Q: The target is holo-[acyl-carrier-protein] synthase from Alphaproteobacteria: MLIGVGNDIVDIRRIEAVLDRMGERFIERILRPGERAYCERRHDFAAAVARHYALKEAAVKALGTGFRYGVGWRDVGLARPAPGQAFSKPMLTFEGGARQRIEAMLRPGEEVVADWSMSDEPPYATAYVVLFATEAGREKGPRAHAIAPTSEGA

The starting binder is a nanobody: QVQLQESGGGLVQPGGSLRLSCAASGFTSNYWQMSWVRQAPGEGREWVSDIGPNDRGTFYADSVKGRFTIARDNVKNTLYLLMDSLKSDDTAVYYCARRSAAYRGYSLDAYDHWGQGTQVTVSS

Modelled complex:
Amino acid sequence: MLIGVGNDIVDIRRIEAVLDRMGERFIERILRPGERAYCERRHDFAAAVARHYALKEAAVKALGTGFRYGVGWRDVGLARPAPGQAFSKPMLTFEGGARQRIEAMLRPGEEVVADWSMSDEPPYATAYVVLFATEAGREKGPRAHAIAPTSEGA
Amino acid sequence: QVQLQESGGGLVQPGGSLRLSCAASGFTSNYWQMSWVRQAPGEGREWVSDIGPNDRGTFYADSVKGRFTIARDNVKNTLYLLMDSLKSDDTAVYYCARRSAAYRGYSLDAYDHWGQGTQVTVSS
């Protein structure tokens, strides 16, 4: 069952201005450590940050909360596969307040599956997020990943 | 605050060498494409050299290729321009500049931060 769809478009120059004004505080507010490490390895750091910023905005739009109702920036984000794992798209995960809001939407025996995409064409970055409810434990194929709530033990 | 501060300019004879430095503060220069740009008296600014993020790729204007070397020290957060075989045509104010990630291709409008410049004079 479809829960929601979200999209966002971000001007990379706005991200650059915020990075210049806030520096490390902005990065630490917005990005999980794993997301930061990924962006630091890119040839286009500020654009990579902008793509992740757009993804988080799209995710909370799909959820319907925005960054309100206890939902923070680091509650939504990408978890990348460990080195040496099969090549797959990073999983969009929901933690803390975002996870709590998702769990409140689910019927007994359901789990949330998220899918996403991001892109950029300078000076813009964009992202899309789609959220589905499905029966727990049912595999949906390589492209779709279950939301990994904190109670699943990592 | 993002700041760029050049140093190491001076007077040198033709055929001589100089090393310019650009101290970066308020940001991690390794995440950014950094450039040297020069301006001769009465002229517009001319791109000289680039170093990509994570030191990926170095590029040079044809007029300096083989004579100049761009480098970066990430421990000191400092950019360098090693200039060899200097010619009178190399006389200019040399600027360090940071390139915006929001821009494709070359244009001086793509630089969002500039240093104050350091003078290089090549004269016999």

Where do they meet?

A: The nanobody covers a largely acidic site. On the target, one helix presents E16 and D20, a second patch includes E40, H43 and F45, and a strand bearing E121 leads into a loop at P122 and P123. All structures and outcomes here are computed, not measured. Each variant is built on, and compared with, the incumbent, meaning the best design so far.

Q: Is H113Y a favourable change for binding the target?

A: It is predicted to be neutral. In the binder's CDR3, H113 hydrogen-bonds to target D20, whereas tyrosine only grazes that residue. This suggests the bond contributes little. The starting design remains the incumbent.

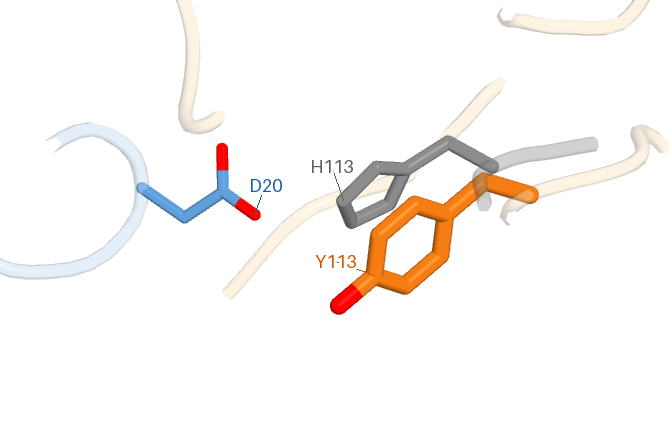
H113Y is shown beside target D20, with the old side chain in gray, the new one in orange and the target in blue. Throughout, dashed lines are the polar contacts of just the one model drawn; the text counts only contacts that most of the models share.

Q: Describe the change in predicted affinity resulting from P53N.

A: Predicted affinity falls. P53 in CDR2 rests against target H43, and the asparagine variant cannot be placed reliably. Proline restricts the backbone, so it may supply a useful loop shape as well as a contact. It stays.

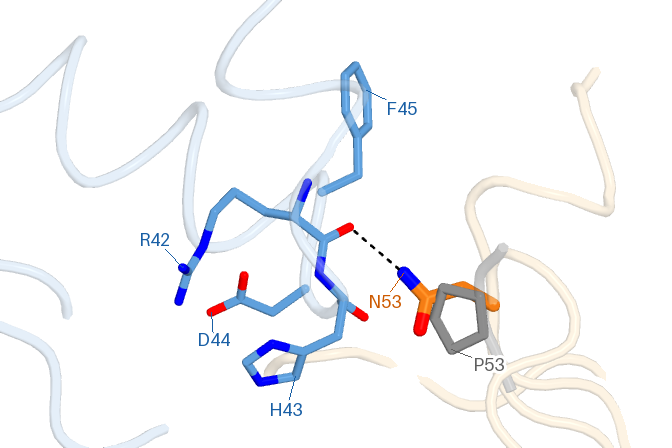
P53N is shown with target R42, H43, D44 and F45.

Q: Does Y31H with N54Y help or hurt?

A: It hurts predicted binding, and neither mutation is kept. Y31 in CDR1 hydrogen-bonds to target E40 and lies against both E40 and F45, while N54 in CDR2 only skims target E40, R41 and R42. The variant's pose is uncertain, and this pair alone cannot show which mutation is responsible.

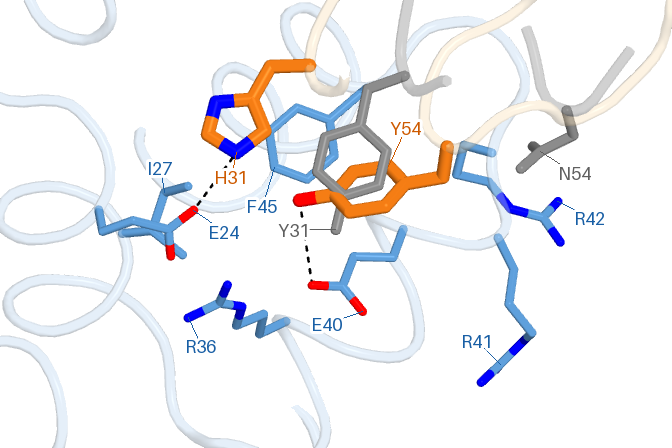
Y31H and N54Y are shown with target residues including E40, R41, R42 and F45.

Q: How does S100R alter the way the binder recognises the target?

A: Modelled recognition worsens. S100 in CDR3 hydrogen-bonds to target E16. Arginine might seem a natural partner for glutamate, but no dependable pose emerges. Its long side chain may not fit where the small hydroxyl does, and the incumbent keeps serine.

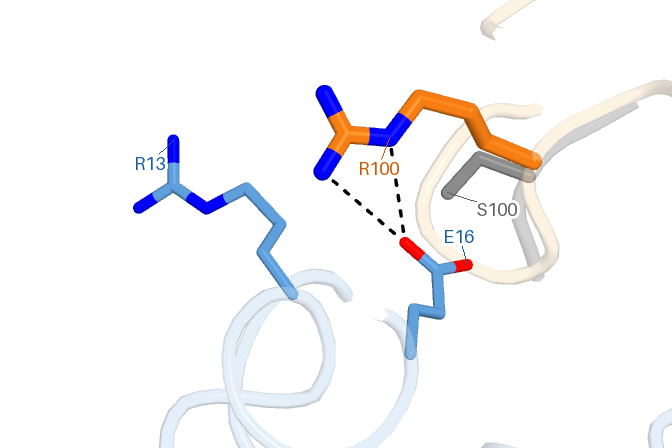
S100R is shown with target R13 and E16.

Q: Judge the R98K variant: does binding to the target drop?

A: Yes, predicted binding drops. R98 in CDR3 forms a salt bridge with target D20. Lysine preserves the charge, yet leaves the binder's placement unclear, so arginine's reach or its broad guanidinium group probably matters. R98 is retained.

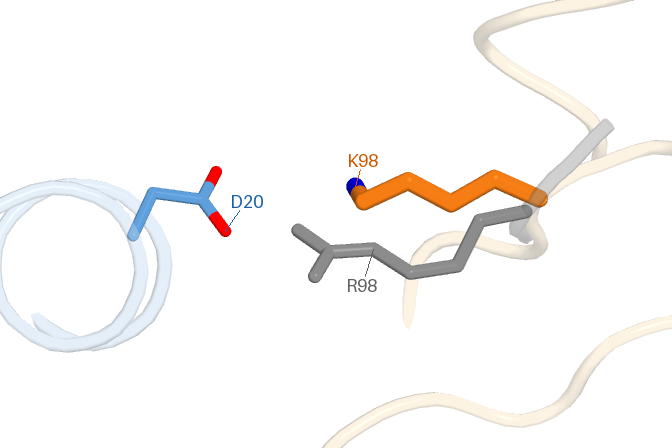
R98K is shown with target D20.

Q: Is R98Y a favourable change?

A: No, it is predicted to be unfavourable and is set aside. Tyrosine has no positive charge to sustain the salt bridge with target D20, and its own contacts cannot be established. Together with the lysine result, this points to a need for both charge and shape.

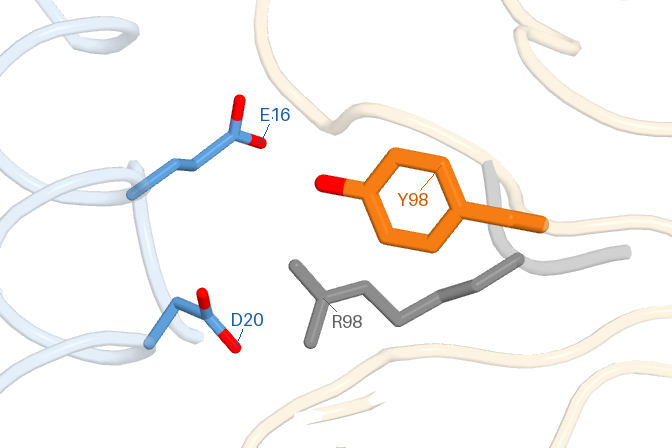
R98Y is shown with target E16 and D20.

Q: What happens to predicted affinity with N54D and R98Y together?

A: It falls, so the incumbent stands. The binder gives up the arginine that pairs with target D20, and gains an acid where N54 brushes target E40, R41 and R42. There is no trustworthy pose to inspect. R98Y is unfavourable alone, and N54D does not rescue it.

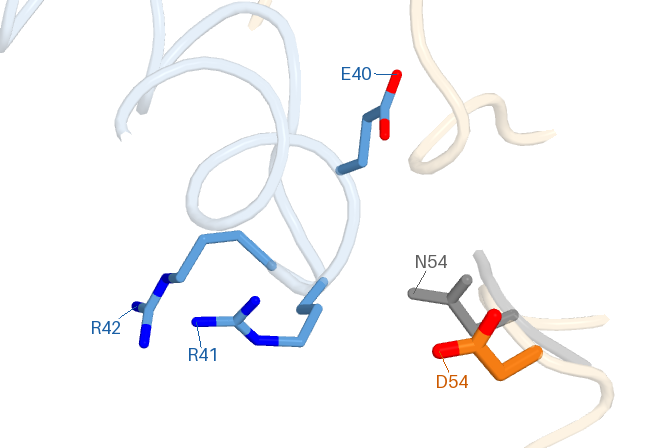
N54D is shown near target E40, R41 and R42, with the variant laid onto the earlier design's pose.

Q: Does Y31H alone help or hurt?

A: It hurts in the prediction and is not adopted. Histidine is smaller and more polar than the tyrosine lying against target E40 and F45, so it may cover that phenylalanine less well. This is an inference, since the variant's geometry is unresolved.

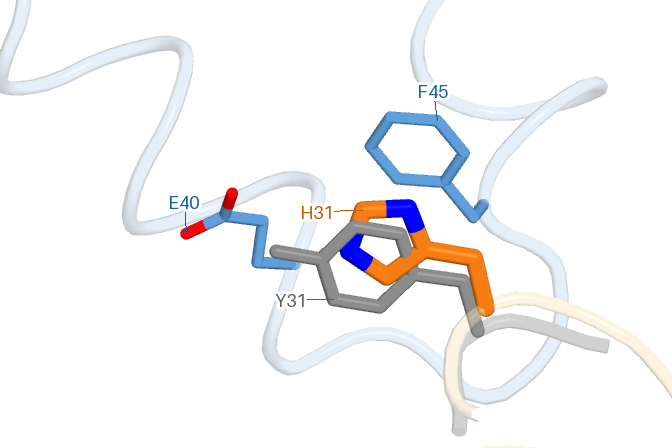
Y31H is shown with target E40 and F45.

Q: How does Y31M with N54R alter recognition?

A: Predicted recognition worsens. Methionine removes the binder's aromatic ring beside target F45, and arginine adds a positive charge near target E40, but also near R41 and R42. Either could be costly, and the model settles on no clear arrangement. The starting design is still the incumbent.

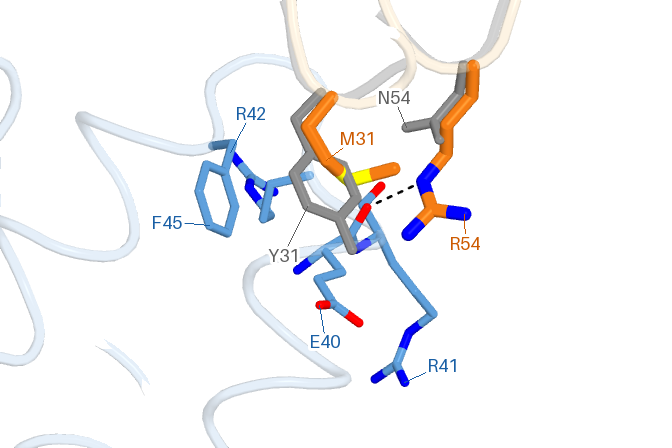
Y31M and N54R are shown with target E40, R41, R42 and F45.

Q: Judge the variant with Y31F and W32Y: does binding drop?

A: No, predicted binding climbs sharply, and this becomes the incumbent. In CDR1, F31 gives up tyrosine's contacts with target E40 and nestles against L19, G23, I27 and F45, a nonpolar patch suited to a ring without a hydroxyl. At binder position 32, tryptophan leans on target E16 and A46. Tyrosine still lies against E16, but also hydrogen-bonds to its backbone and to D20.

Elsewhere, binder F27 takes over from V2 against target D20, and binder P53 gains contact with target F45. Better nonpolar packing and the new hydrogen bonds may both contribute, but the credit belongs to the pair.

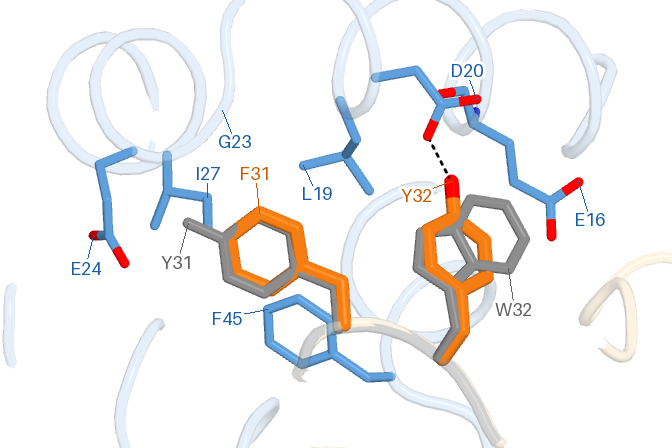
Y31F and W32Y are shown with target residues including E16, L19, D20, I27 and F45, with the old binder laid onto the new pose.

Q: Is S100Q a favourable change?

A: No, it is predicted to be strongly unfavourable. Glutamine could in principle replace serine's hydrogen bond to target E16, but the variant has no reliable docking position. As with arginine, extra length is a plausible problem. S100 stays.

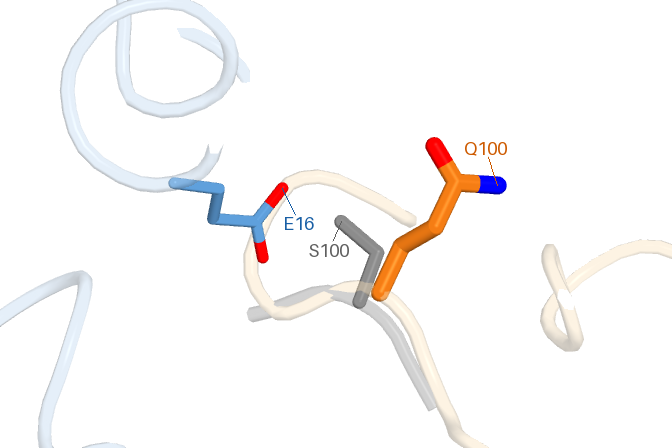
S100Q is shown with target E16.

Q: Describe the change in predicted affinity from A101G.

A: Predicted affinity rises, and G101 joins the incumbent. This CDR3 position hydrogen-bonds to target E16 through the backbone with either residue, while alanine's contacts with target A46 and A47 disappear. The contacts do not explain the gain, though glycine may let the loop sit with less strain.

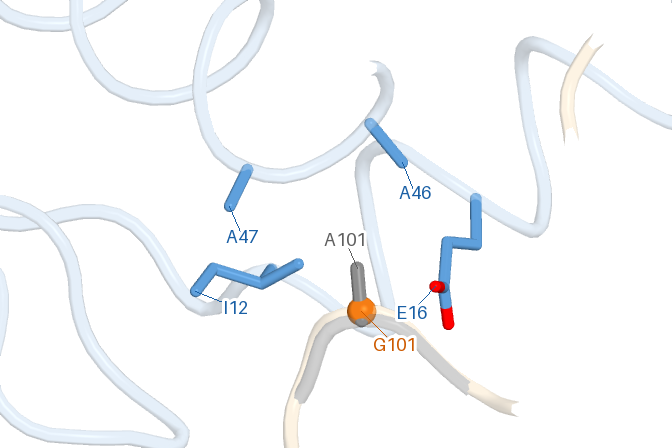
A101G is shown with target I12, E16, A46 and A47.

Q: Does N54F help or hurt?

A: It helps predicted binding and is carried forward. In the incumbent, N54 rests against target E40, while phenylalanine reaches both E40 and F45. Binder R56 also gains a hydrogen bond to the backbone of target E40. The ring plausibly extends the nonpolar cover that binder F31 and P53 already give target F45.

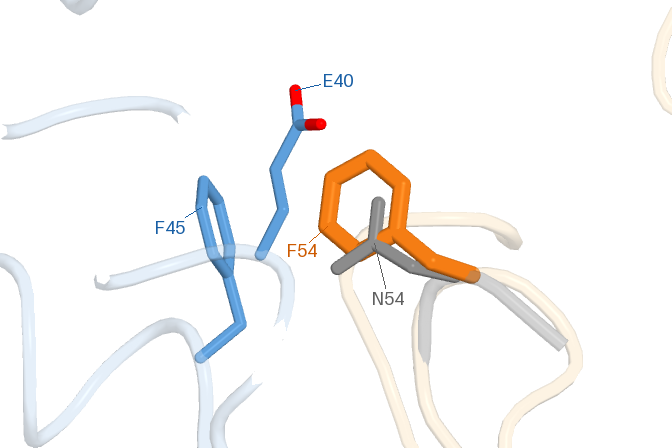
N54F is shown with target E40 and F45.

Q: How does Y103I alter recognition?

A: Modelled recognition is essentially unchanged. Tyrosine and isoleucine at this CDR3 position both make only glancing contact with target P122, so there seems little to gain or lose. The incumbent keeps Y103.

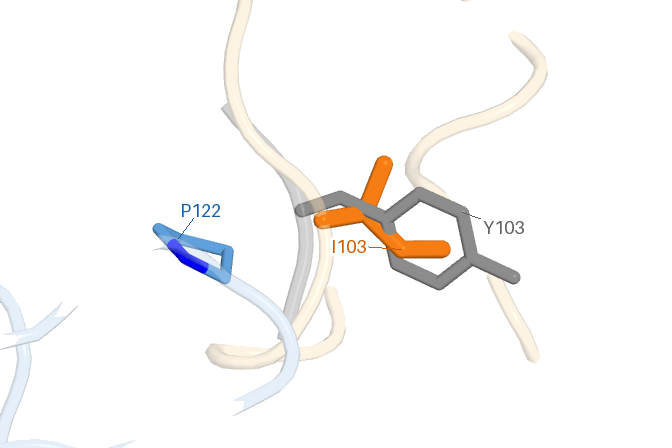
Y103I is shown with target P122.

Q: Judge the variant with F31Y and Y32W: does binding drop?

A: Yes, predicted binding drops with the starting CDR1 restored. Binder Y31 still meets target G23, I27 and F45 and hydrogen-bonds to E24, but loses L19. Binder W32 lies against target E16 and A46 without tyrosine's hydrogen bonds. The bond to E24 apparently fails to compensate. F31 and Y32 stay, their separate contributions still unknown.

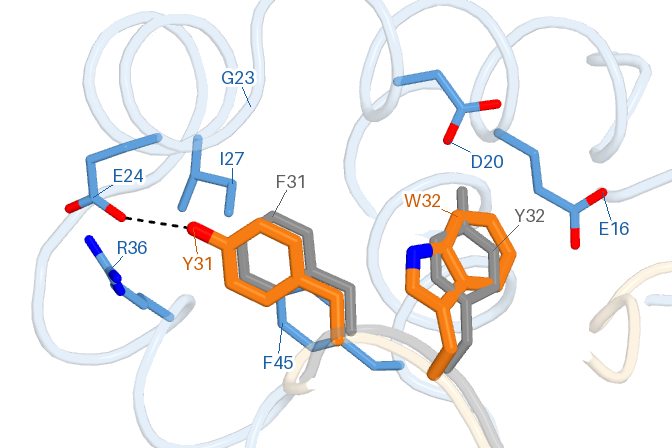
F31Y and Y32W are shown with target residues including E16, D20, E24, I27 and F45.

Q: Is D112P a favourable change?

A: It is predicted to be neither favourable nor harmful. D112 in CDR3 holds a negative charge near target E16, and proline removes it without making any consistent target contact. Perhaps the repulsion is weak, or proline carries an offsetting cost. D112 remains.

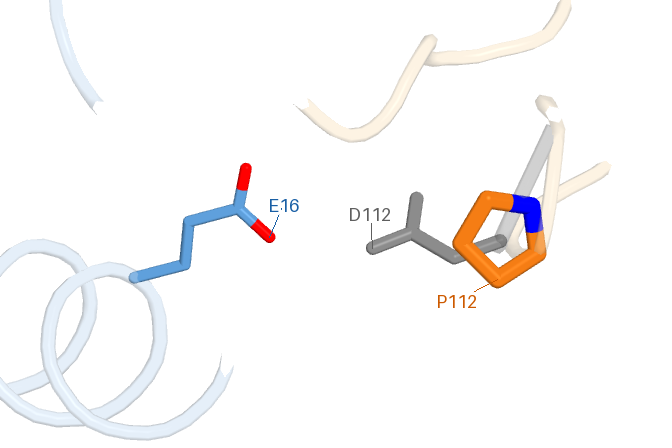
D112P is shown with target E16.

Q: What happens to predicted affinity with S100Y?

A: It falls steeply, so serine is kept. The hydrogen bond to target E16 gives way to a marginal touch. Binder A102 also loses contact with target R13, and binder R104 loses its salt bridge to target E121. The bulky ring seems to displace the neighbouring stretch of CDR3, consistent with the trouble arginine and glutamine have here.

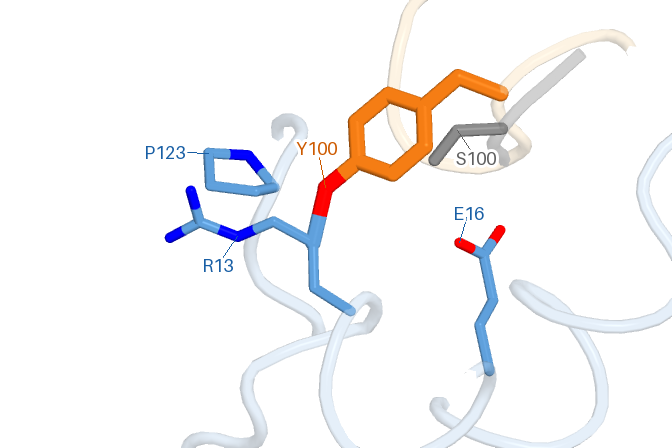
S100Y is shown with target R13, E16 and P123.

Q: Does G26N help or hurt?

A: Neither, by prediction. This CDR1 position lies at the fringe of the interface, where glycine and asparagine alike scarcely reach target D20. The incumbent is unchanged.

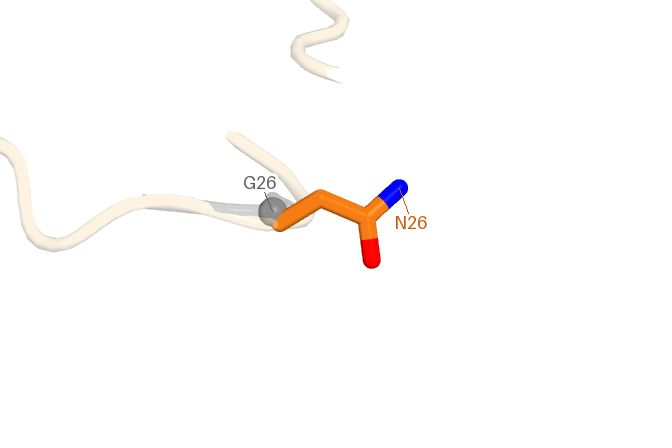
G26N is shown with no target residue close enough to be drawn.

Q: Which design ranks highest overall?

A: The one carrying Y31F, W32Y, N54F and A101G, whose predicted binding is far better than the start's and whose interface is modelled with confidence. Its sequence is: QVQLQESGGGLVQPGGSLRLSCAASGFTSNFYQMSWVRQAPGEGREWVSDIGPFDRGTFYADSVKGRFTIARDNVKNTLYLLMDSLKSDDTAVYYCARRSGAYRGYSLDAYDHWGQGTQVTVSS

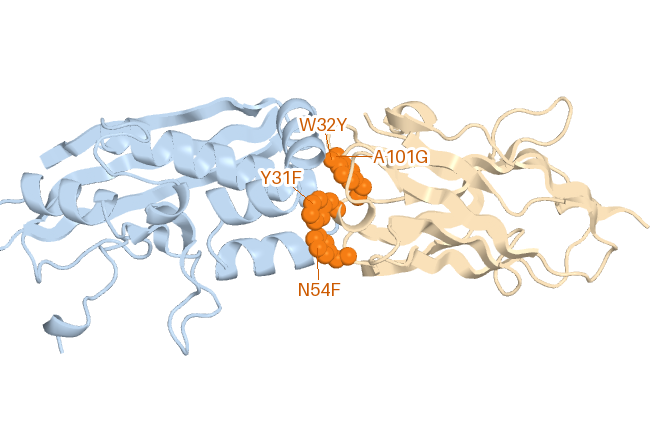
The whole final complex is shown with the target in pale blue, the binder in pale orange and the side chains that differ from the start as orange spheres.

Q: What does this target want from a binder?

A: The predictions favour nonpolar rings around target F45, with binder F31 extending to target L19 and I27, and binder P53 and F54 alongside. At target E16 and D20, they favour well-fitted polar partners from the binder: tyrosine at 32, supported only as a pair with F31, arginine at 98, and a small serine at 100 followed by glycine. Further along CDR3, A102 sits against target I12, R13 and P123, and binder R104 pairs with target E121, though neither binder position is varied here.

In the binder, the predictions argue against long or bulky side chains at 100, lysine or tyrosine at 98, histidine at 31 and asparagine at 53. They are largely indifferent to the mutations tried at 26, 103, 112 and 113.